A tryptophan on the edge strand of a β-sheet marks this site on the target, a methyltransferase family protein from Actinomycetes. A helix runs alongside it, and charged loops lie nearby. The binder is a 91-residue minibinder. Every structure and outcome here is computed, and none is measured.

Target sequence: MTHTFDEAYWEAHWGSAEGGGMPPHPALDTELSSLTPGTALDAGSGEGAEALWLATRDWEVTAVDISAEALRRAASRAPTDVRSVRWIEADLTRWEPETTYDLVTTFYAHPTIPQVEFYRRISRWVTPGGALFIVGHAHGAPHGGHGHHPAQATASPESVRAMLDDTEWDLRTAETRTRHARGMTLNDIVIRAHRLP

Starting binder: QTLMIIKISFEGDPDVRFRIAITKDGVKVLEEPGSSDINEFLFIFANPEDGTYDVKAELTNLKDGSSDTKALEATVDNSEDEVTVEIELSA

The two are predicted to dock like this:
Amino acid sequence: MTHTFDEAYWEAHWGSAEGGGMPPHPALDTELSSLTPGTALDAGSGEGAEALWLATRDWEVTAVDISAEALRRAASRAPTDVRSVRWIEADLTRWEPETTYDLVTTFYAHPTIPQVEFYRRISRWVTPGGALFIVGHAHGAPHGGHGHHPAQATASPESVRAMLDDTEWDLRTAETRTRHARGMTLNDIVIRAHRLP
Amino acid sequence: QTLMIIKISFEGDPDVRFRIAITKDGVKVLEEPGSSDINEFLFIFANPEDGTYDVKAELTNLKDGSSDTKALEATVDNSEDEVTVEIELSA
Repeated sequence: MTHTFDEAYWEAHWGSAEGGGMPPHPALDTELSSLTPGTALDAGSGEGAEALWLATRDWEVTAVDISAEALRRAASRAPTDVRSVRWIEADLTRWEPETTYDLVTTFYAHPTIPQVEFYRRISRWVTPGGALFIVGHAHGAPHGGHGHHPAQATASPESVRAMLDDTEWDLRTAETRTRHARGMTLNDIVIRAHRLP
Repeated sequence: QTLMIIKISFEGDPDVRFRIAITKDGVKVLEEPGSSDINEFLFIFANPEDGTYDVKAELTNLKDGSSDTKALEATVDNSEDEVTVEIELSA
């Protein structure tokens, strides 16, 4: 049975009143559904919504997060009839895989290192011919030049594009998107970059 | 539904290469190679079939090449929510 994973589907099947049950990000379907499934790493998987979305689409998923409790909750929600996810508790600024992946994803990860440096780090884990998919919060300085910088460097489509070598990467999506969810207005950066063979 | 929780800890320098392998009836059901600079981490194997598993952990210290390997059996009968396998290594 093929399922369309939009916000309504997630709410009907996984998004209950239980804590941490956010639906998978809507950009997954629009950006990734045309990719041929292979191996995937979800960097900073949290409550597992996106990792489980990938697993129901035949990806071989490794999901890495610093929170063992979040991983337990994610694993407990995994359907019994989908490809098993490899759930790993690790600090992604200190852990690295021994292999590369056909797809590396990250959604709203907040590492202790600068955000663009985190994206650079995980980009090295993409197999030639594979893809990097980033969703993060879009941030900007206040108008009038009264800025303060967060403790970590901010990320933007421009900073991610500058970080990736265009002789090695083809950016298919690099933009800011606004969406409304759960009574909130969210401003996302959305990046899909394909690593050349 | 049962979770198999595999906790790996080791003494010494955390700069290691590791490999976790789980087999059932001689068939590999999960393998996770990697490297780490922390001394403790956890893997979760969700919804295992009932039966007895061999859980093997191998560790190699990247600075001096020393290694350790341990294996434990774990039995899943779905009477419990979690089955924990704790493996302590040193290298």

The starting binder pairs its fourth strand with the target's, through backbone hydrogen bonds from binder Ile44 to target Trp87 and from binder Leu42 to target Glu89. Each variant makes one edit to the current lead, the best design so far, which is initially this sequence.

## Variant 1: L42K

Is L42K tolerated without loss of predicted affinity?

Result: No, predicted affinity falls sharply. Binder Leu42 pairs with the backbone of target Glu89, but with lysine the binder has no reliably modelled placement, leaving no contacts to explain the loss.

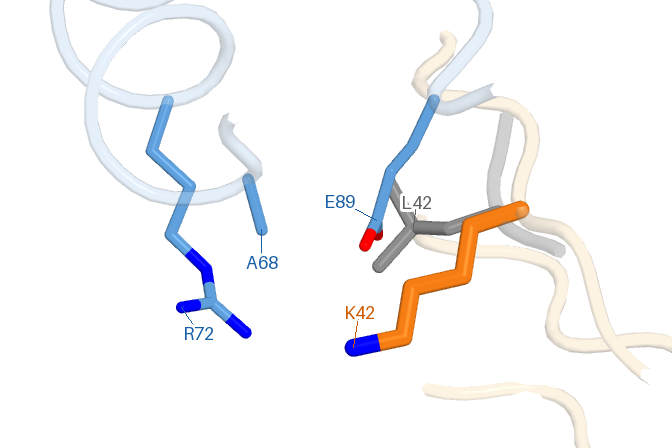
L42K near target Ala68, Arg72 and Glu89, with the old side chain gray, the new one orange and target residues blue. Throughout, dashed lines are the polar contacts of just the one model drawn; the discussion ignores those that don't recur across predictions.

## Variant 2: E82Q

A colleague expects E82Q to bind more poorly than the current lead. Does the prediction agree?

Result: No, predicted binding is comparable. Binder Glu82, on the seventh strand, forms a salt bridge with target Arg72, whereas glutamine finds no lasting partner. Elsewhere, binder Phe18 gains contact with target Trp95. The bridge appears dispensable, and the edit is not kept.

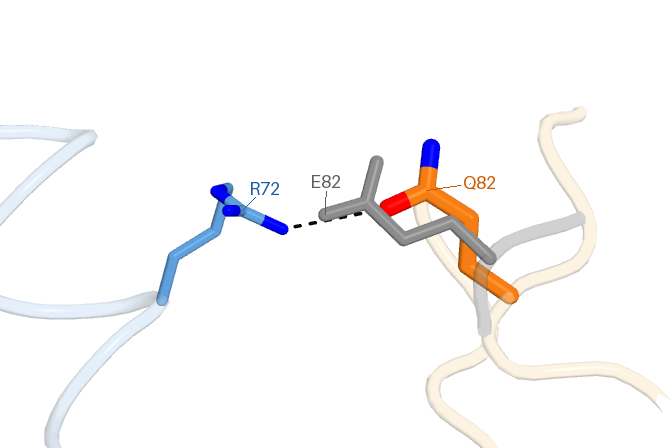
E82Q beside target Arg72.

## Variant 3: S35K

Where does S35K belong: stronger predicted binder, weaker, or no change?

Result: Stronger in the model, and it becomes the current lead. Binder Ser35, on the third strand, only grazes target Trp95, Glu96 and Glu98. Lysine lies against both glutamates, making a salt bridge and a backbone hydrogen bond with Glu96. Its reach and positive charge probably suit this acidic loop.

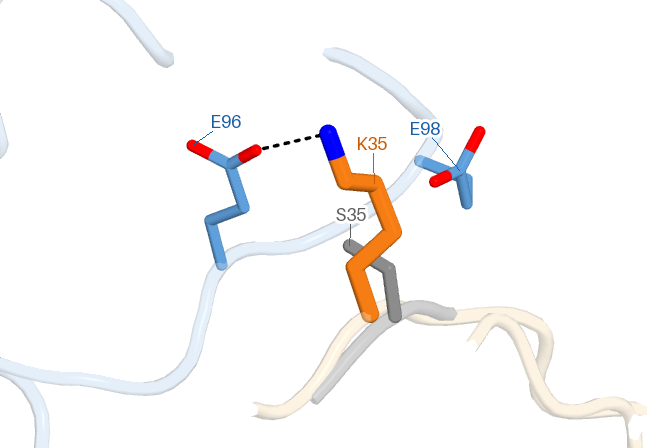
S35K with target Glu96 and Glu98.

## Variant 4: F45P

Would F45P be predicted to bind better or worse than the current lead?

Result: Neither; predicted binding is about the same, so the lead stands. Binder Phe45, on the fourth strand, has no consistent contact, and proline just brushes target Val85. Other contacts shift, perhaps cancelling out: the binder gains packing against target Arg72, Ser76 and Glu89 but loses hydrogen bonds to Arg86 and Arg94.

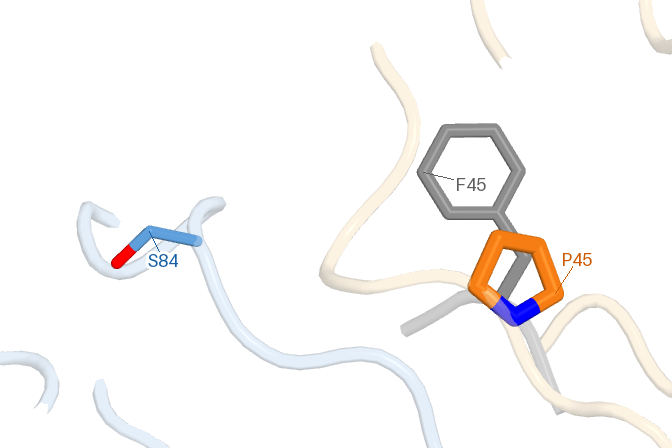
F45P near target Ser84.

## Variant 5: E32F

Can the binder accept E32F without losing predicted affinity?

Result: Yes, and predicted affinity even improves greatly, so the edit joins S35K in the current lead. Binder Glu32, on the third strand, forms a salt bridge with target Arg86 and touches Ile88. Phenylalanine gives up the bridge and rests against both. Covering the isoleucine and the arginine's hydrocarbon stem is probably worth more than the charge pair.

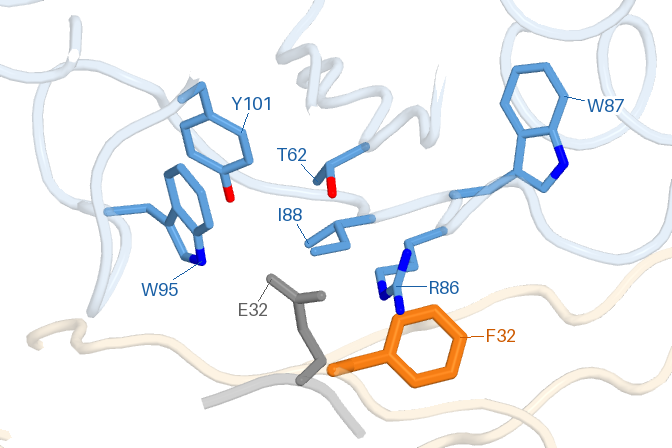
E32F among target Arg86, Trp87, Ile88 and Trp95.

## Variant 6: I38Q

Is a colleague justified in expecting I38Q to weaken binding?

Result: No, it is predicted to bind more strongly, and the edit is carried forward. Binder Ile38, in a loop, leans on target Arg94. Glutamine keeps that contact and adds a hydrogen bond to the backbone of target Asp91. That bond, impossible for a hydrocarbon side chain, plausibly explains the gain.

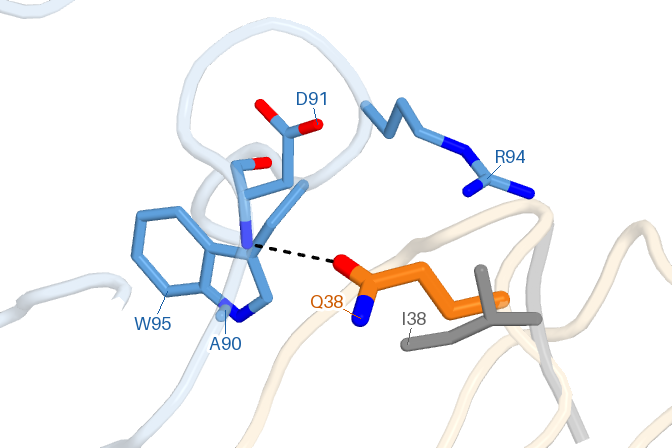
I38Q with target Ala90, Asp91, Arg94 and Trp95.

## Variant 7: F32Q

Which bin fits the prediction for F32Q: stronger, weaker or unchanged?

Result: A far weaker predicted binder, so binder Phe32 stays. Its ring covers target Arg86 and Ile88, while glutamine retains only Ile88. With glutamate and glutamine both well behind phenylalanine, this patch seems to need a broad nonpolar surface, and neutrality alone is not enough.

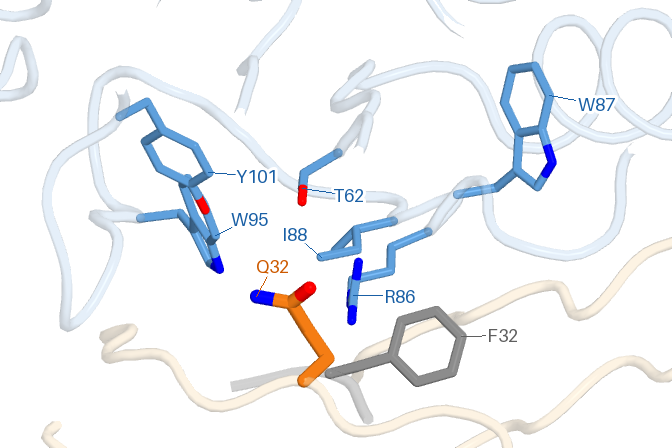
F32Q among target Arg86, Trp87, Ile88 and Trp95.

## Variant 8: R17N

Would R17N bind better or worse than the current lead in the model?

Result: Neither; modelled binding is similar, and the edit is set aside. Binder Arg17, on the second strand, forms a salt bridge with target Glu98, and asparagine substitutes a hydrogen bond. Binder Lys35 loses contact with that glutamate, but binder Arg19 now bridges to it, which may compensate.

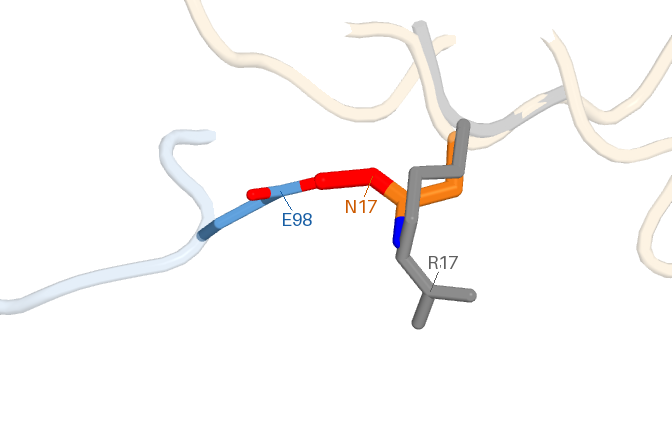
R17N beside target Glu98.

## Variant 9: R17A

Is R17A tolerated with predicted affinity intact?

Result: Yes, predicted affinity is essentially unchanged, and the lead stands. Alanine loses binder Arg17's salt bridge and scarcely reaches target Glu98. No replacement contact appears this time, suggesting that the bridge contributes little, as is common for charge pairs exposed to water.

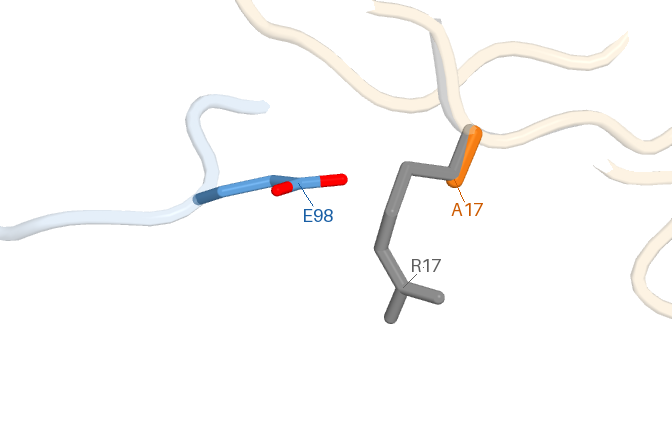
R17A beside target Glu98.

## Variant 10: P33T

A colleague suspects that P33T lowers predicted affinity. Is that so?

Result: No, computed binding is comparable, and the edit is not kept. Binder Pro33, on the third strand, sits against target Glu98, as does threonine. Binder Asp37 gains a backbone-to-backbone hydrogen bond with target Arg94, without evident benefit.

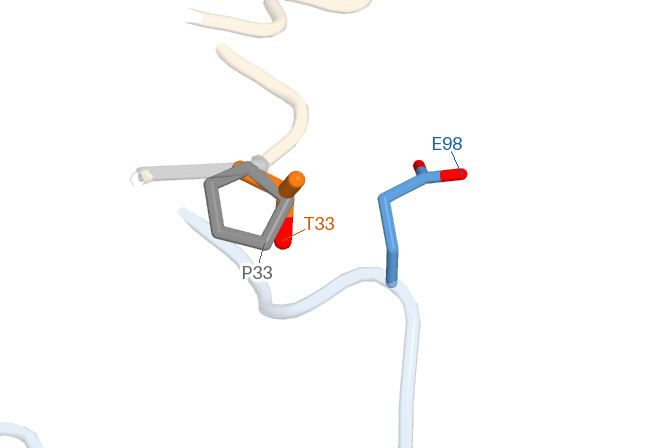
P33T beside target Glu98.

## Variant 11: E31W

How would you sort E31W: stronger, weaker or no change in predicted binding?

Result: No change is predicted, so the lead stands. Binder Glu31, on the third strand, hydrogen-bonds to target Arg86 through its backbone. Tryptophan preserves that bond and adds packing against the arginine, while binder Leu3 reaches target Arg72. The extra contact apparently adds little.

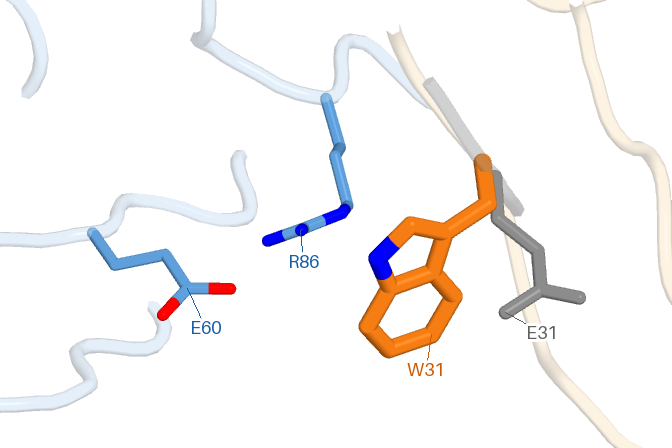
E31W with target Glu60 and Arg86.

## Variant 12: L42R

Should we expect L42R to bind better or worse than the current lead?

Result: Neither; predicted binding is about the same, and binder Leu42 stays. Arginine keeps the backbone pairing with target Glu89, adds a salt bridge to it and touches Ala68. It also approaches the positive target Arg72, possibly offsetting the bridge, although binder Lys7 no longer does so. Positive charge alone therefore cannot explain the loss with L42K, which was made on an earlier lead.

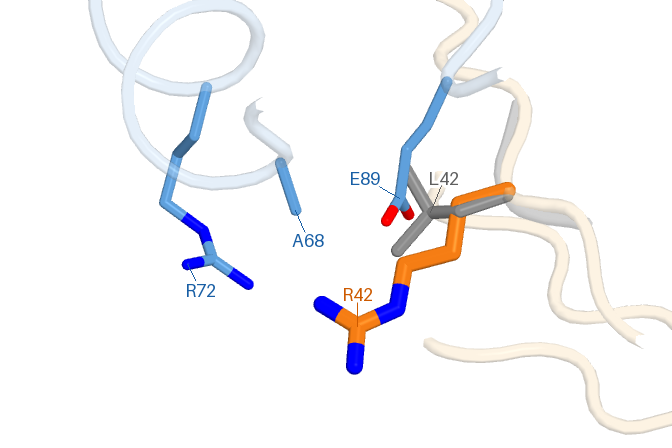
L42R near target Ala68, Arg72 and Glu89.

## Variant 13: A46V

Does the binder tolerate A46V without loss of predicted affinity?

Result: No, much predicted affinity is lost, and the edit is dropped. Binder Ala46, on the fourth strand, meets Ala75 of the target helix. Valine also reaches target Trp87, but binder Asn47 loses its hydrogen bonds to the backbone of target Ala78 and Pro79, and binder Phe45 leaves target Arg83. The branched side chain probably wedges the surfaces apart.

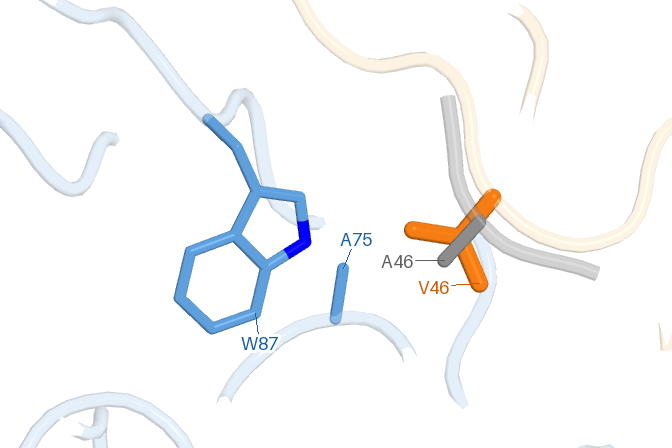
A46V with target Ala75 and Trp87.

## Variant 14: L30F

A colleague thinks L30F will bind more poorly than the current lead. Would you predict the same?

Result: Yes, predicted binding is weaker, so binder Leu30 stays. This third-strand leucine contacts target Ser84 and Arg86. Phenylalanine adds target Val85, but binder Phe45 loses target Arg83, suggesting that the larger ring disturbs the neighbouring fit.

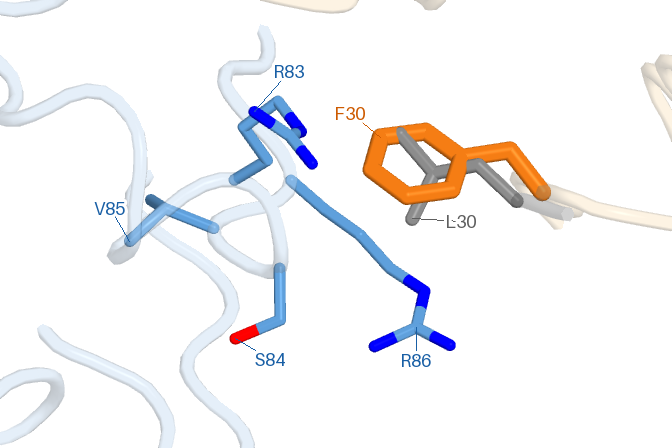
L30F along target Arg83, Ser84, Val85 and Arg86.

## Variant 15: A46L

Is A46L a stronger predicted binder, a weaker one, or no different?

Result: Far weaker in the model, and it is discarded. Leucine keeps alanine's contact with target Ala75 and extends to Ala78. However, binder Asn47 loses its hydrogen bond to Ala78, and binder Leu30 and Phe45 part from target Ser84 and Arg83. As with valine, crowding is the likely cause.

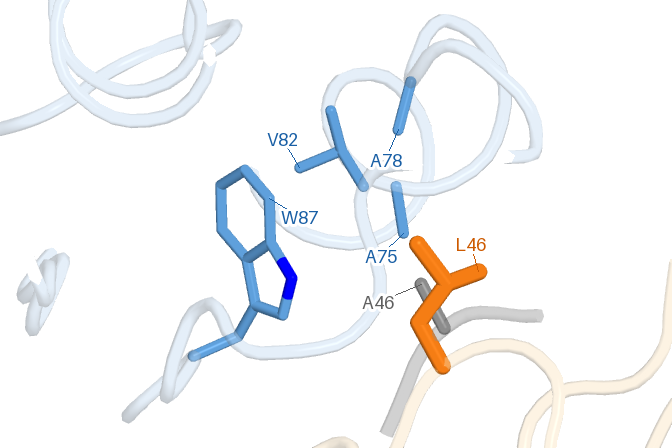
A46L among target Ala75, Ala78, Val82 and Trp87.

## Variant 16: L3V

Would L3V have better or worse predicted binding than the current lead?

Result: Neither; the prediction is much the same, and the lead stands. Binder Leu3, on the first strand, touches target Ala75, and the shorter valine still reaches it. Either nonpolar side chain seems sufficient.

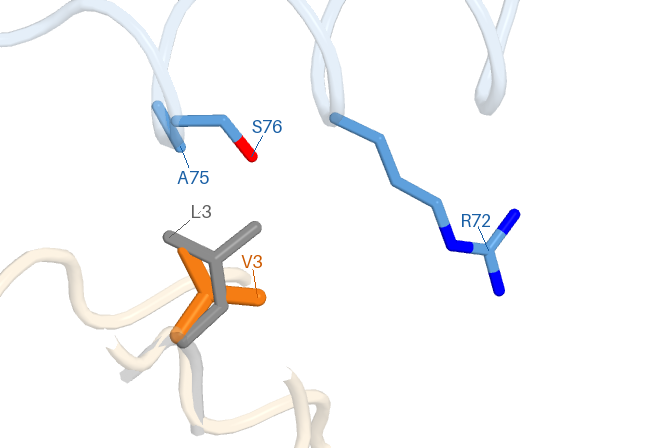
L3V near target Arg72, Ala75 and Ser76.

## Variant 17: E31P

Can E31P be made at no cost in predicted affinity?

Result: No, predicted affinity drops steeply, and binder Glu31 stays. The backbone hydrogen bond to target Arg86 survives, but binder Leu30 and Phe45 lose target Ser84 and Arg83. Since tryptophan is tolerated here, losing the charge is an unlikely cause. Proline's constrained backbone and missing amide hydrogen may distort the strand.

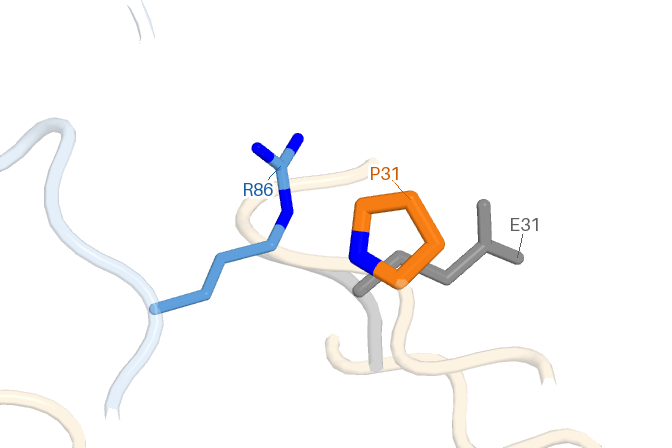
E31P beside target Arg86.

## Variant 18: A46Y

Is it true, as a colleague suggests, that A46Y is predicted to bind more poorly?

Result: Yes, predicted binding is far weaker, and the edit is dropped. Tyrosine keeps the contact with target Ala75, lies against Ala78 and hydrogen-bonds to its backbone. Despite further packing elsewhere, binder Leu30, Phe45 and Asn47 lose the same contacts as in A46L. All three larger replacements point to a space with little room beyond alanine's methyl group.

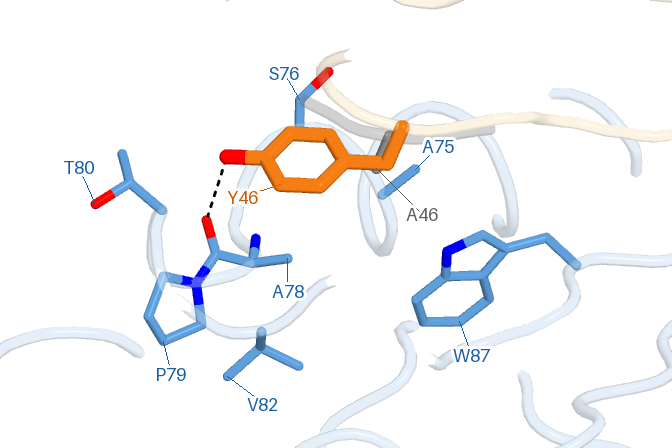
A46Y among target Ala75, Ala78, Pro79 and Trp87.

## What this target wants

The best design overall carries S35K, E32F and I38Q. It is predicted to bind far better than the start, with a confidently modelled interface.

Final binder: QTLMIIKISFEGDPDVRFRIAITKDGVKVLEFPGKSDQNEFLFIFANPEDGTYDVKAELTNLKDGSSDTKALEATVDNSEDEVTVEIELSA

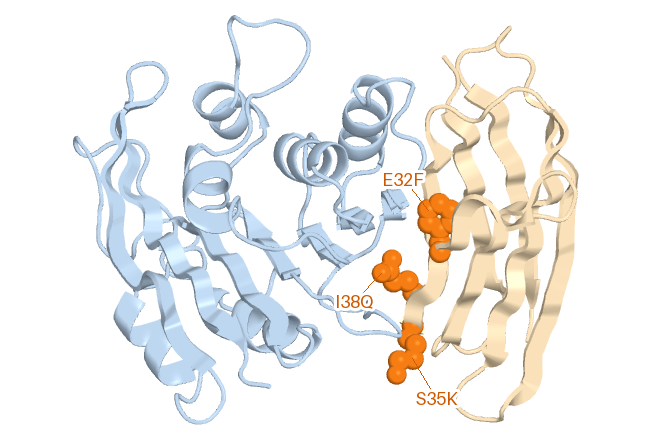
The final complex, with the target pale blue, the binder pale orange and the side chains changed by E32F, S35K and I38Q as orange spheres.

The predictions favor a binder that extends the target's sheet, with binder positions 42 and 44 pairing to target Glu89 and Trp87, and binder Ile44 also nestling against the helix. On that base, they favor an aromatic ring at binder position 32 over target Arg86 and Ile88, a long positive side chain at 35 beside target Glu96 and Glu98, and a hydrogen-bonding amide at 38 that reaches the backbone of target Asp91.

They also favor keeping alanine at binder position 46 and leucine at 30, where added bulk gains local contact but costs contacts with the target loop from Ala78 to Ser84. Proline at binder position 31, glutamine at 32 and lysine at 42 are best avoided. Binder positions 3, 17, 33, 45 and 82 accept the replacements tried with little change in predicted binding.